# Fitting a Helix to a DUF4440 Domain

How do you bind a surface that mixes greasy side chains with exposed backbone and scattered charges? Covering hydrocarbon usually pays, but every polar group taken out of water needs a new partner. That is the problem posed by today's target, a DUF4440 domain-containing protein from Metazoa. All the structures and binding effects here are computed, and none is measured.

Here is the target: MSTLKDEIEACNVKFMAAFDKGDMAALSLCYSEDCKLMPTGAGVMEGREAVPKIFQSVRDAGATKVVLRTVEVGPMGGGDVVYERGSYTFYKGDGSTFDDGKYVVIWKRIGGQLYLYTDIFNTNGSQ

And here is our starting point, a 66-residue minibinder: GESESLTEFEIYLFFKIAREIQKIPDPEERKEKAKELAKKFLEFQKKNGVYDKKALEELKKILFGQ

Backbone model:
């Protein structure tokens, strides 16, 4: 029987694969239609259409790979909402670090499938 | 708005890269990369209608040590 953390990590594998391929359509489908994204240094961006804009900008700046490391996962309310806290590393094409940081995200189970609903991520480095 | 927030994120990325360029040990490579980034930033400002003289001056200070 897989744990909630296992389920979240499986979702993150899909996210990482989509980012690594530059497949913004697949990456966007990791998010709910009404998601909210809050990347380092910026205000809130709303909607699935923000996803490719943010992550293509990260790729255009030099990142070609992402590793996500889930630290903490727990259900909220009846379990249809799930929080995750973790860390990320974006890598350049030469294998060096582009950026590392931490995130808190809220997942929603919609029709049995988990989608990223609220996503804040913040660099460990200087802003 | 959405375009304003994306612009903020892109400016953050420019400044991040500028700080990384300053860590390049080889002065010729550092100078070449700095000139390239400054050119991209000016084109970004033109494209997005973001003509913030203060941001340009701050970026130049990071890139050129002034």
């Amino acid at each position: 029987m897989s744990t909630l953390k296992d389920e979240i990590e499986a979702c993150n594998v899909k996210f990482m694969a989509a980012f690594d391929k530059g497949d913004m359509a697949a990456l966007s489908l990791c998010y709910s239609e009404d998601c909210k994204l809050m990347p380092t240094g910026a205000g809130v961006m709303e909607g699935r259409e923000a996803v490719p804009k943010i992550f293509q900008s990260v790729r255009d700046a030099g990142a070609t790979k992402v590793v996500l490391r889930t630290v903490e996962v727990g259900p909220m309310g009846g379990g249809d909402v799930v929080y995750e806290r973790g860390s990320y590393t974006f890598y350049k094409g030469d294998g060096s670090t582009f950026d590392d940081g931490k995130y808190v995200v809220i997942w929603k189970r919609i029709g049995g499938q988990l989608y990223l609903y609220t996503d804040i991520f913040n660099t460990n480095g200087s802003q | 708005g959405e375009s304003e927030s994306l612009t903020e994120f892109e400016i953050y990325l420019f400044f991040k890269i500028a700080r990384e360029i300053q860590k390049i040990p080889d002065p010729e490579e550092r100078k070449e990369k700095a000139k390239e980034l400054a050119k991209k930033f000016l084109e970004f400002q033109k494209k997005n209608g973001v003509y913030d003289k203060k941001a340009l001056e701050e970026l130049k200070k990071i890139l050129f040590g002034q």

The binder meets the target mainly through its first helix. Every mutation is made in the binder, and each mutant is compared with the incumbent, the best design so far.

## Along the first helix

Our first mutant is S5A, and its predicted classification is affinity-neutral. The binder's Ser5 rests against target Gly43 and Met45 and hydrogen-bonds to the backbone of Val44. Alanine keeps the packing and gives up that bond, which suggests the bond is dispensable. The incumbent stays.

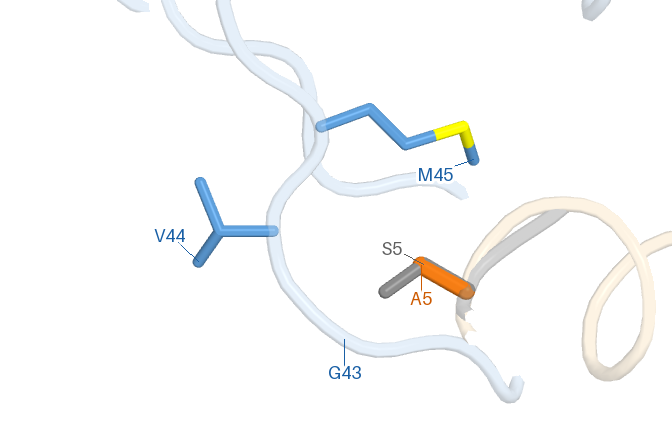
S5A beside Gly43, Val44 and Met45, with the old side chain gray, the new one orange and target residues blue. Only one of the repeated predictions is pictured each time, with dashes for its possible hydrogen bonds; some don't hold up in repeat predictions, and the text doesn't count them.

With F9M, predicted binding weakens sharply. Phe9 sits against the target's Pro39, Ile54 and Val58, a hydrophobic patch. Methionine is hydrophobic too, but the mutant cannot be placed on the target with confidence, so we have no new contacts to read. Perhaps the patch needs a broad, rigid, nonpolar ring. We keep phenylalanine.

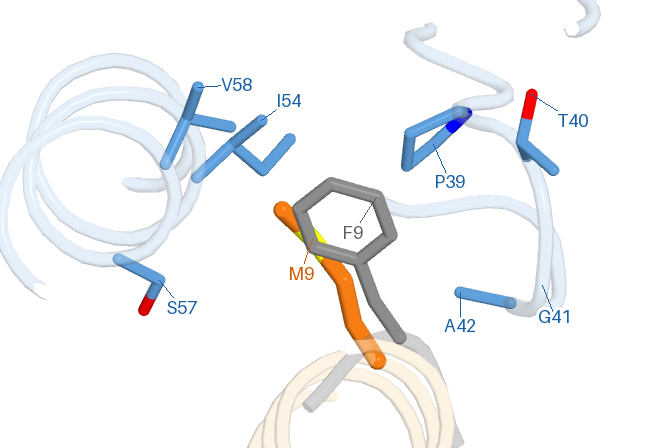
F9M among target Pro39, Ile54, Ser57 and Val58.

All told, the I17V variant is predicted to bind more strongly. Isoleucine and valine both touch target Ala61, so the contacts do not explain the gain. A side chain shorter by one carbon may simply fit more comfortably. This becomes the incumbent.

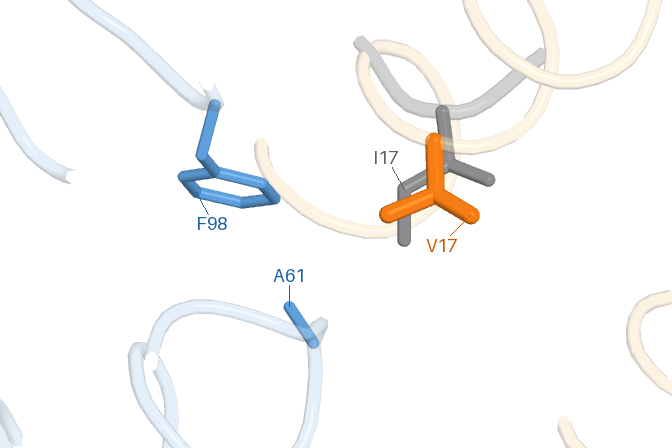
I17V next to target Ala61 and Phe98.

In the presence of Y12R, modelled binding appears greatly diminished. Tyr12 lies against target Thr40, Thr123 and Gln127. Arginine misses Thr123, while the binder's Glu8 loses its packing on Ala42 and its Glu2 comes near the like-charged Glu46. A flexible cation seems a poor substitute for a flat ring here, and tyrosine stays.

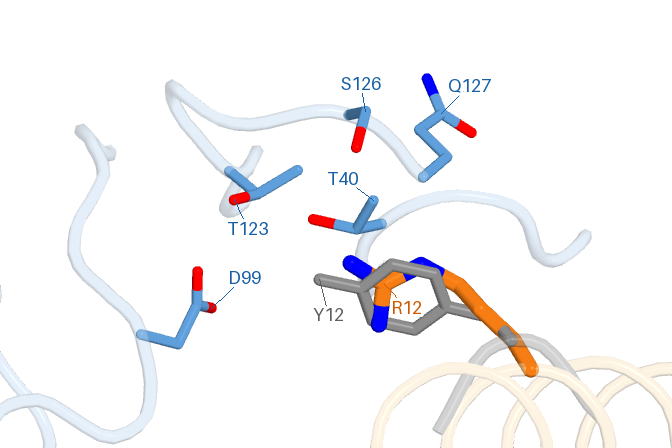
Y12R near target Thr40, Thr123 and Gln127.

## The two ends of the contact face

The next mutant combines S5V and R19S, and its predicted classification is affinity-reducing. Valine touches the whole target stretch from Ala42 to Met45 but lacks serine's hydrogen bond. Arg19 only grazes Ser126 and Gln127, and serine there makes no lasting contact. The binder's Tyr12 gains a hydrogen bond to Asp99. Valine may crowd the loop, but either mutation could be responsible, and we keep neither.

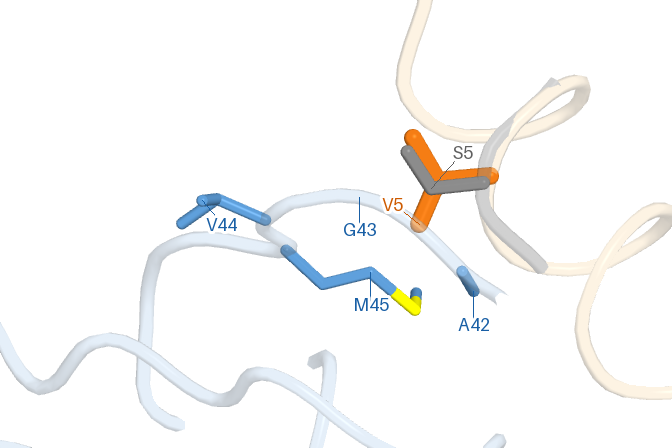
S5V along the target loop from Ala42 to Met45.

With E2N, predicted binding improves. Glu2, in the loop before the binder's first helix, touches target Met45 and Glu46 and hydrogen-bonds to the Glu46 backbone. It also lies near another negative charge, Glu49. Asparagine keeps the backbone bond and the Met45 contact without carrying a charge, so relief of repulsion is a likely explanation. We have a new incumbent.

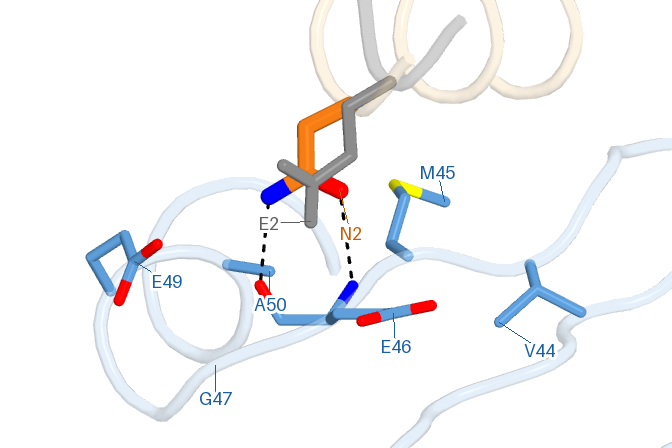
E2N beside target Met45, Glu46 and Glu49.

All told, the variant with K16I and E20M is expected to bind far more weakly. Lys16 packs against target Phe98 and Asp99 and hydrogen-bonds to the Phe98 backbone; isoleucine retains only the packing. Glu20, which starts out paired with target Lys92, has no stable partner in the incumbent, whereas methionine reaches Lys92 and Phe98. Extra packing evidently does not guarantee a gain. Losing the amine near Asp99 may be the cost, though the mutations are confounded. Both are dropped.

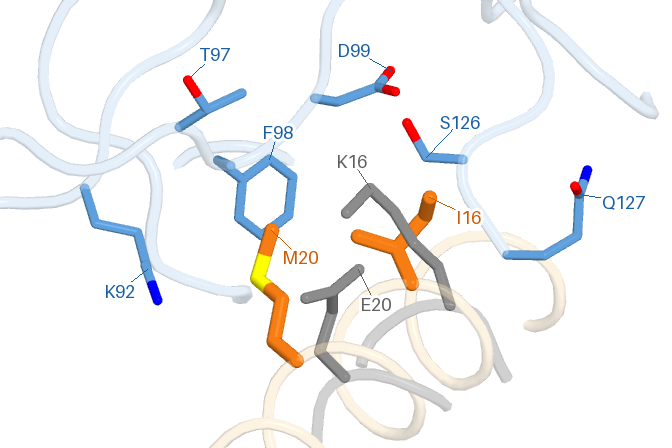
K16I and E20M near target Lys92, Phe98 and Asp99.

In the presence of S5K and L13K, predicted binding appears much diminished. Lys5 keeps the packing on target Gly43 and Met45 but loses the Val44 bond. Leu13 lies against Ser57, Ala61 and Phe98; lysine there hydrogen-bonds to Ser57 and lets go of Phe98. The binder's Leu6 and Lys16 also lose packing. A charge in leucine's largely nonpolar surroundings is plausibly expensive, but we cannot apportion the loss. The incumbent stands.

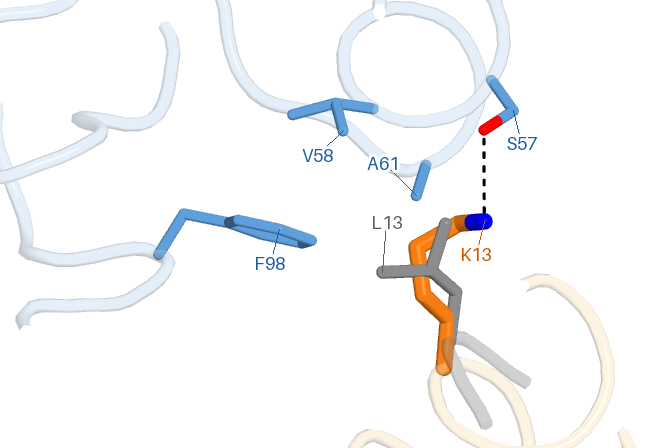
L13K among target Ser57, Val58, Ala61 and Phe98.

Now take the mutant with N2D and K16Y, whose predicted classification is strongly affinity-reducing. Aspartate preserves asparagine's contacts with target Met45 and Glu46, and tyrosine preserves lysine's with Phe98 and Asp99, backbone bonds included. The contacts therefore explain little. Charge might, since we add a negative one and remove a positive one, each near acidic target residues. Neither mutation is kept.

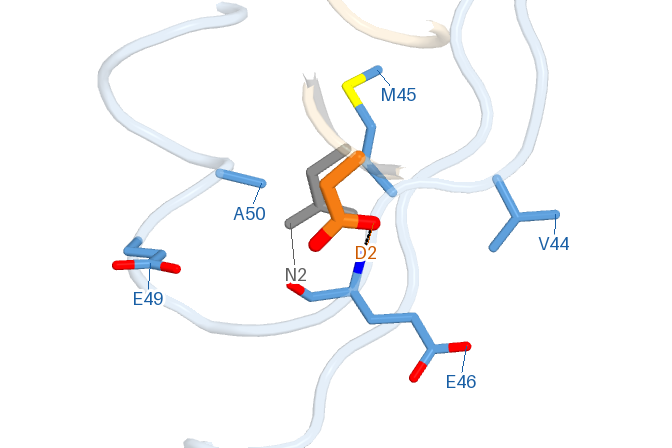
N2D beside target Met45, Glu46 and Glu49.

## On and off the contact face

With Y51F, predicted binding holds steady. The binder's Tyr51 is in a loop, and neither ring makes sustained contact with the target, so removing the hydroxyl presumably changes little. The incumbent is unchanged.

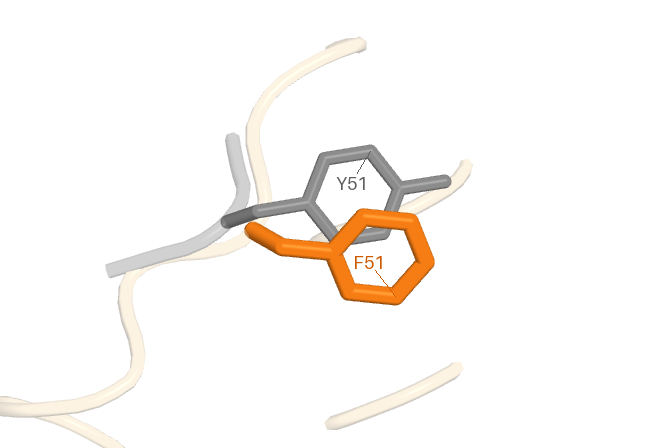
Y51F, with no target residue close enough to draw.

All told, the K16M variant is predicted to bind more weakly. Here position 16 changes alone. Methionine still packs on target Phe98 and Asp99 but loses the backbone bond, and new packing by the binder's Phe9 on Phe121 and Tyr12 on Thr123 does not compensate. Since tyrosine keeps that bond in a mutant that also loses, the common thread may be the missing positive charge. Lysine stays.

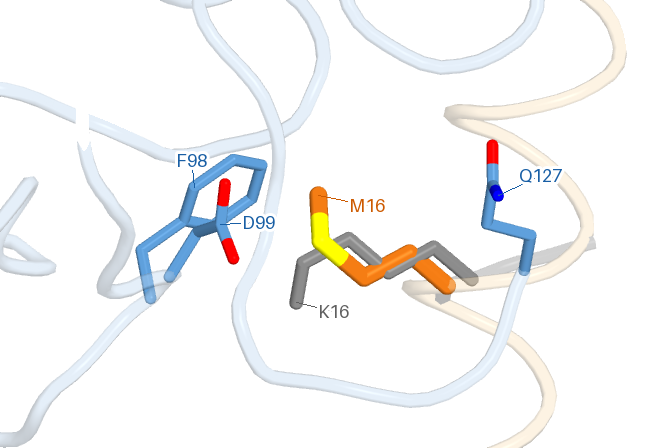
K16M against target Phe98 and Asp99.

In the presence of Y12N and V17I, computed binding appears severely diminished. Asparagine exchanges the ring's packing on target Thr40 for a hydrogen bond to the Gly41 backbone, and the binder's Lys16 loses its packing on Asp99. Isoleucine presses on Ala61, which valine only brushes in the incumbent. That reverses an earlier gain, so losing the ring may be only part of the cost. We discard both.

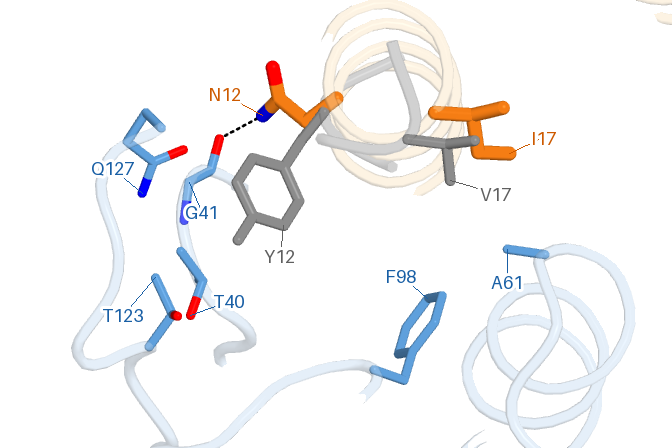
Y12N and V17I with target Thr40, Gly41, Ala61 and Phe98.

Next is mutant E8L, with a predicted classification of affinity-reducing. Glu8 packs on target Ala42 and hydrogen-bonds to the Gly43 backbone. Leucine manages the packing alone, probably leaving exposed backbone without a partner. We retain glutamate.

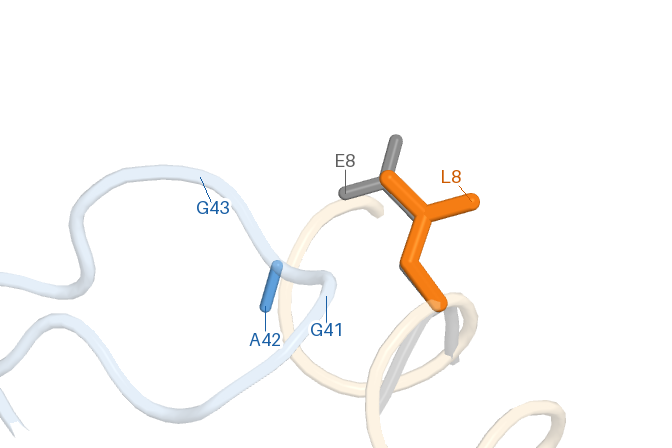
E8L beside target Gly41, Ala42 and Gly43.

With E10N and E20Q, predicted binding improves. Asn10 keeps the hydrogen bond that Glu10 makes to target Ser57. Gln20, unlike the unengaged glutamate, bonds to the Phe98 backbone, while the binder's Lys16 gives up its own bond there and forms a salt bridge with Asp99. This looks like a useful division of labor, although neither mutation is tested alone. The pair gives us a new incumbent.

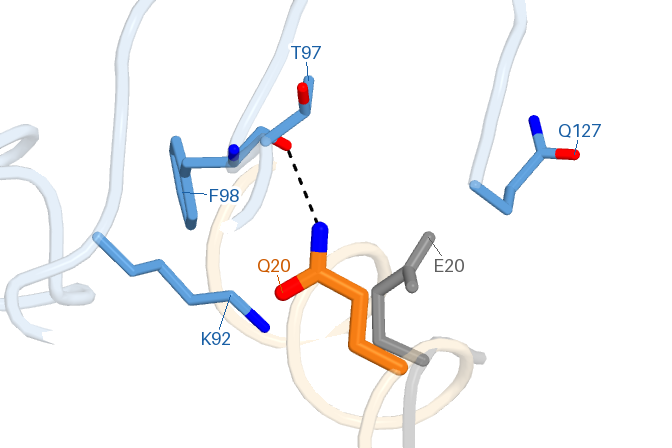
E20Q near target Lys92, Thr97 and Phe98.

## The aromatic residues and the other helices

All told, the variant with Y12F and E58K is predicted to bind more strongly. The incumbent's Tyr12 packs only on target Thr40, and phenylalanine adds Thr123. The binder's Phe9 gains Phe121 while leaving Ser57, and its Leu13 leaves Ala61. On the binder's third helix, Glu58 has no regular target contact, and lysine just skims Gln127. The ring may settle better without its hydroxyl, but the charge reversal could also contribute. Both mutations go into the incumbent.

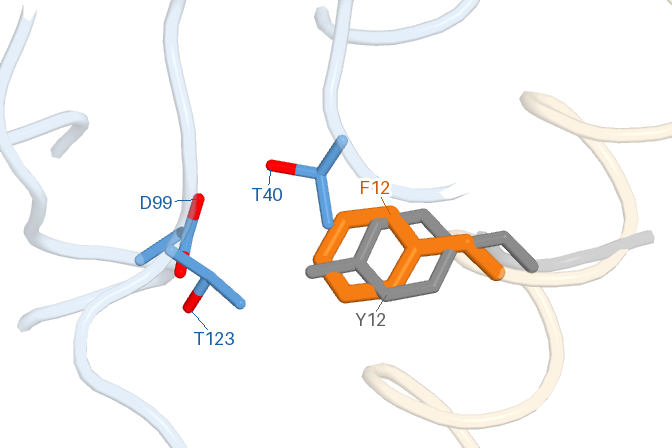
Y12F with target Thr40, Asp99 and Thr123.

In the presence of A38L, predicted binding appears unaffected. This position is on the binder's second helix, where neither alanine nor leucine engages the target steadily. The added bulk seems to offer nothing to the interface, and we keep alanine.

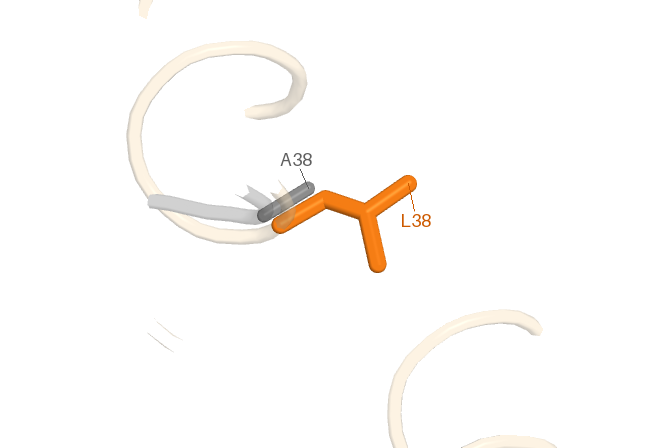
A38L, with no target residue near enough to show.

Consider the mutant with F9H and R19K, whose predicted classification is strongly affinity-reducing. Histidine keeps target Pro39 and Ile54 and adds a bond to the Ile54 backbone, but loses Val58 and Phe121. Lys19 gives up arginine's glancing contact with Ser126 and Gln127. A smaller, polar ring on a hydrophobic patch is the likelier culprit, though the pair prevents certainty. The incumbent holds.

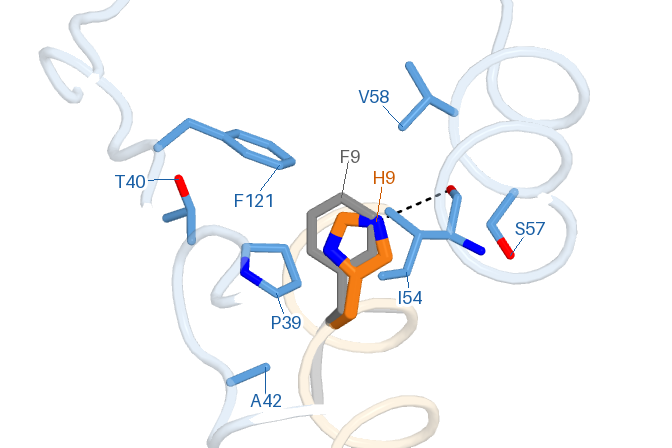
F9H among target Pro39, Ile54, Val58 and Phe121.

## What this target wants

The best design carries E2N, E10N, Y12F, I17V, E20Q and E58K. It is predicted to bind far better than the start, and its interface is modelled with confidence.

Its sequence is: GNSESLTEFNIFLFFKVARQIQKIPDPEERKEKAKELAKKFLEFQKKNGVYDKKALEKLKKILFGQ

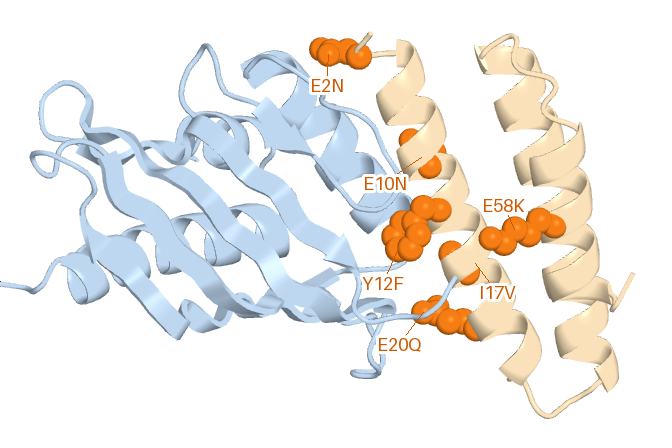
The final complex, with the target pale blue, the binder pale orange and side chains that differ from the start as orange spheres.

The predictions favor a nonpolar stripe along the binder's first helix. Phe9 covers target Pro39, Ile54, Val58 and Phe121, and a second aromatic ring at position 12 lies on Thr40 and Thr123. Leu13 and the compact Val17 continue the stripe toward Phe98 and Ala61. Leu6, never varied here, rests on Met45 and Lys53.

Around that stripe, they favor polar side chains matched to their partners: a neutral Asn2 at the backbone of target Glu46, Glu8 at the Gly43 backbone, and a positive Lys16 beside Asp99. Asn10 and Gln20, supported as a pair, bond to Ser57 and the Phe98 backbone. Position 5 accepts a small residue, serine or alanine.

On these predictions, avoid negative charge at binder position 2, hydrophobic replacements at 8 and 16, and the loss of phenylalanine at 9 or of the ring at 12. Bulk at 5 and charge at 13 are also suspect, although they appear only in double mutants.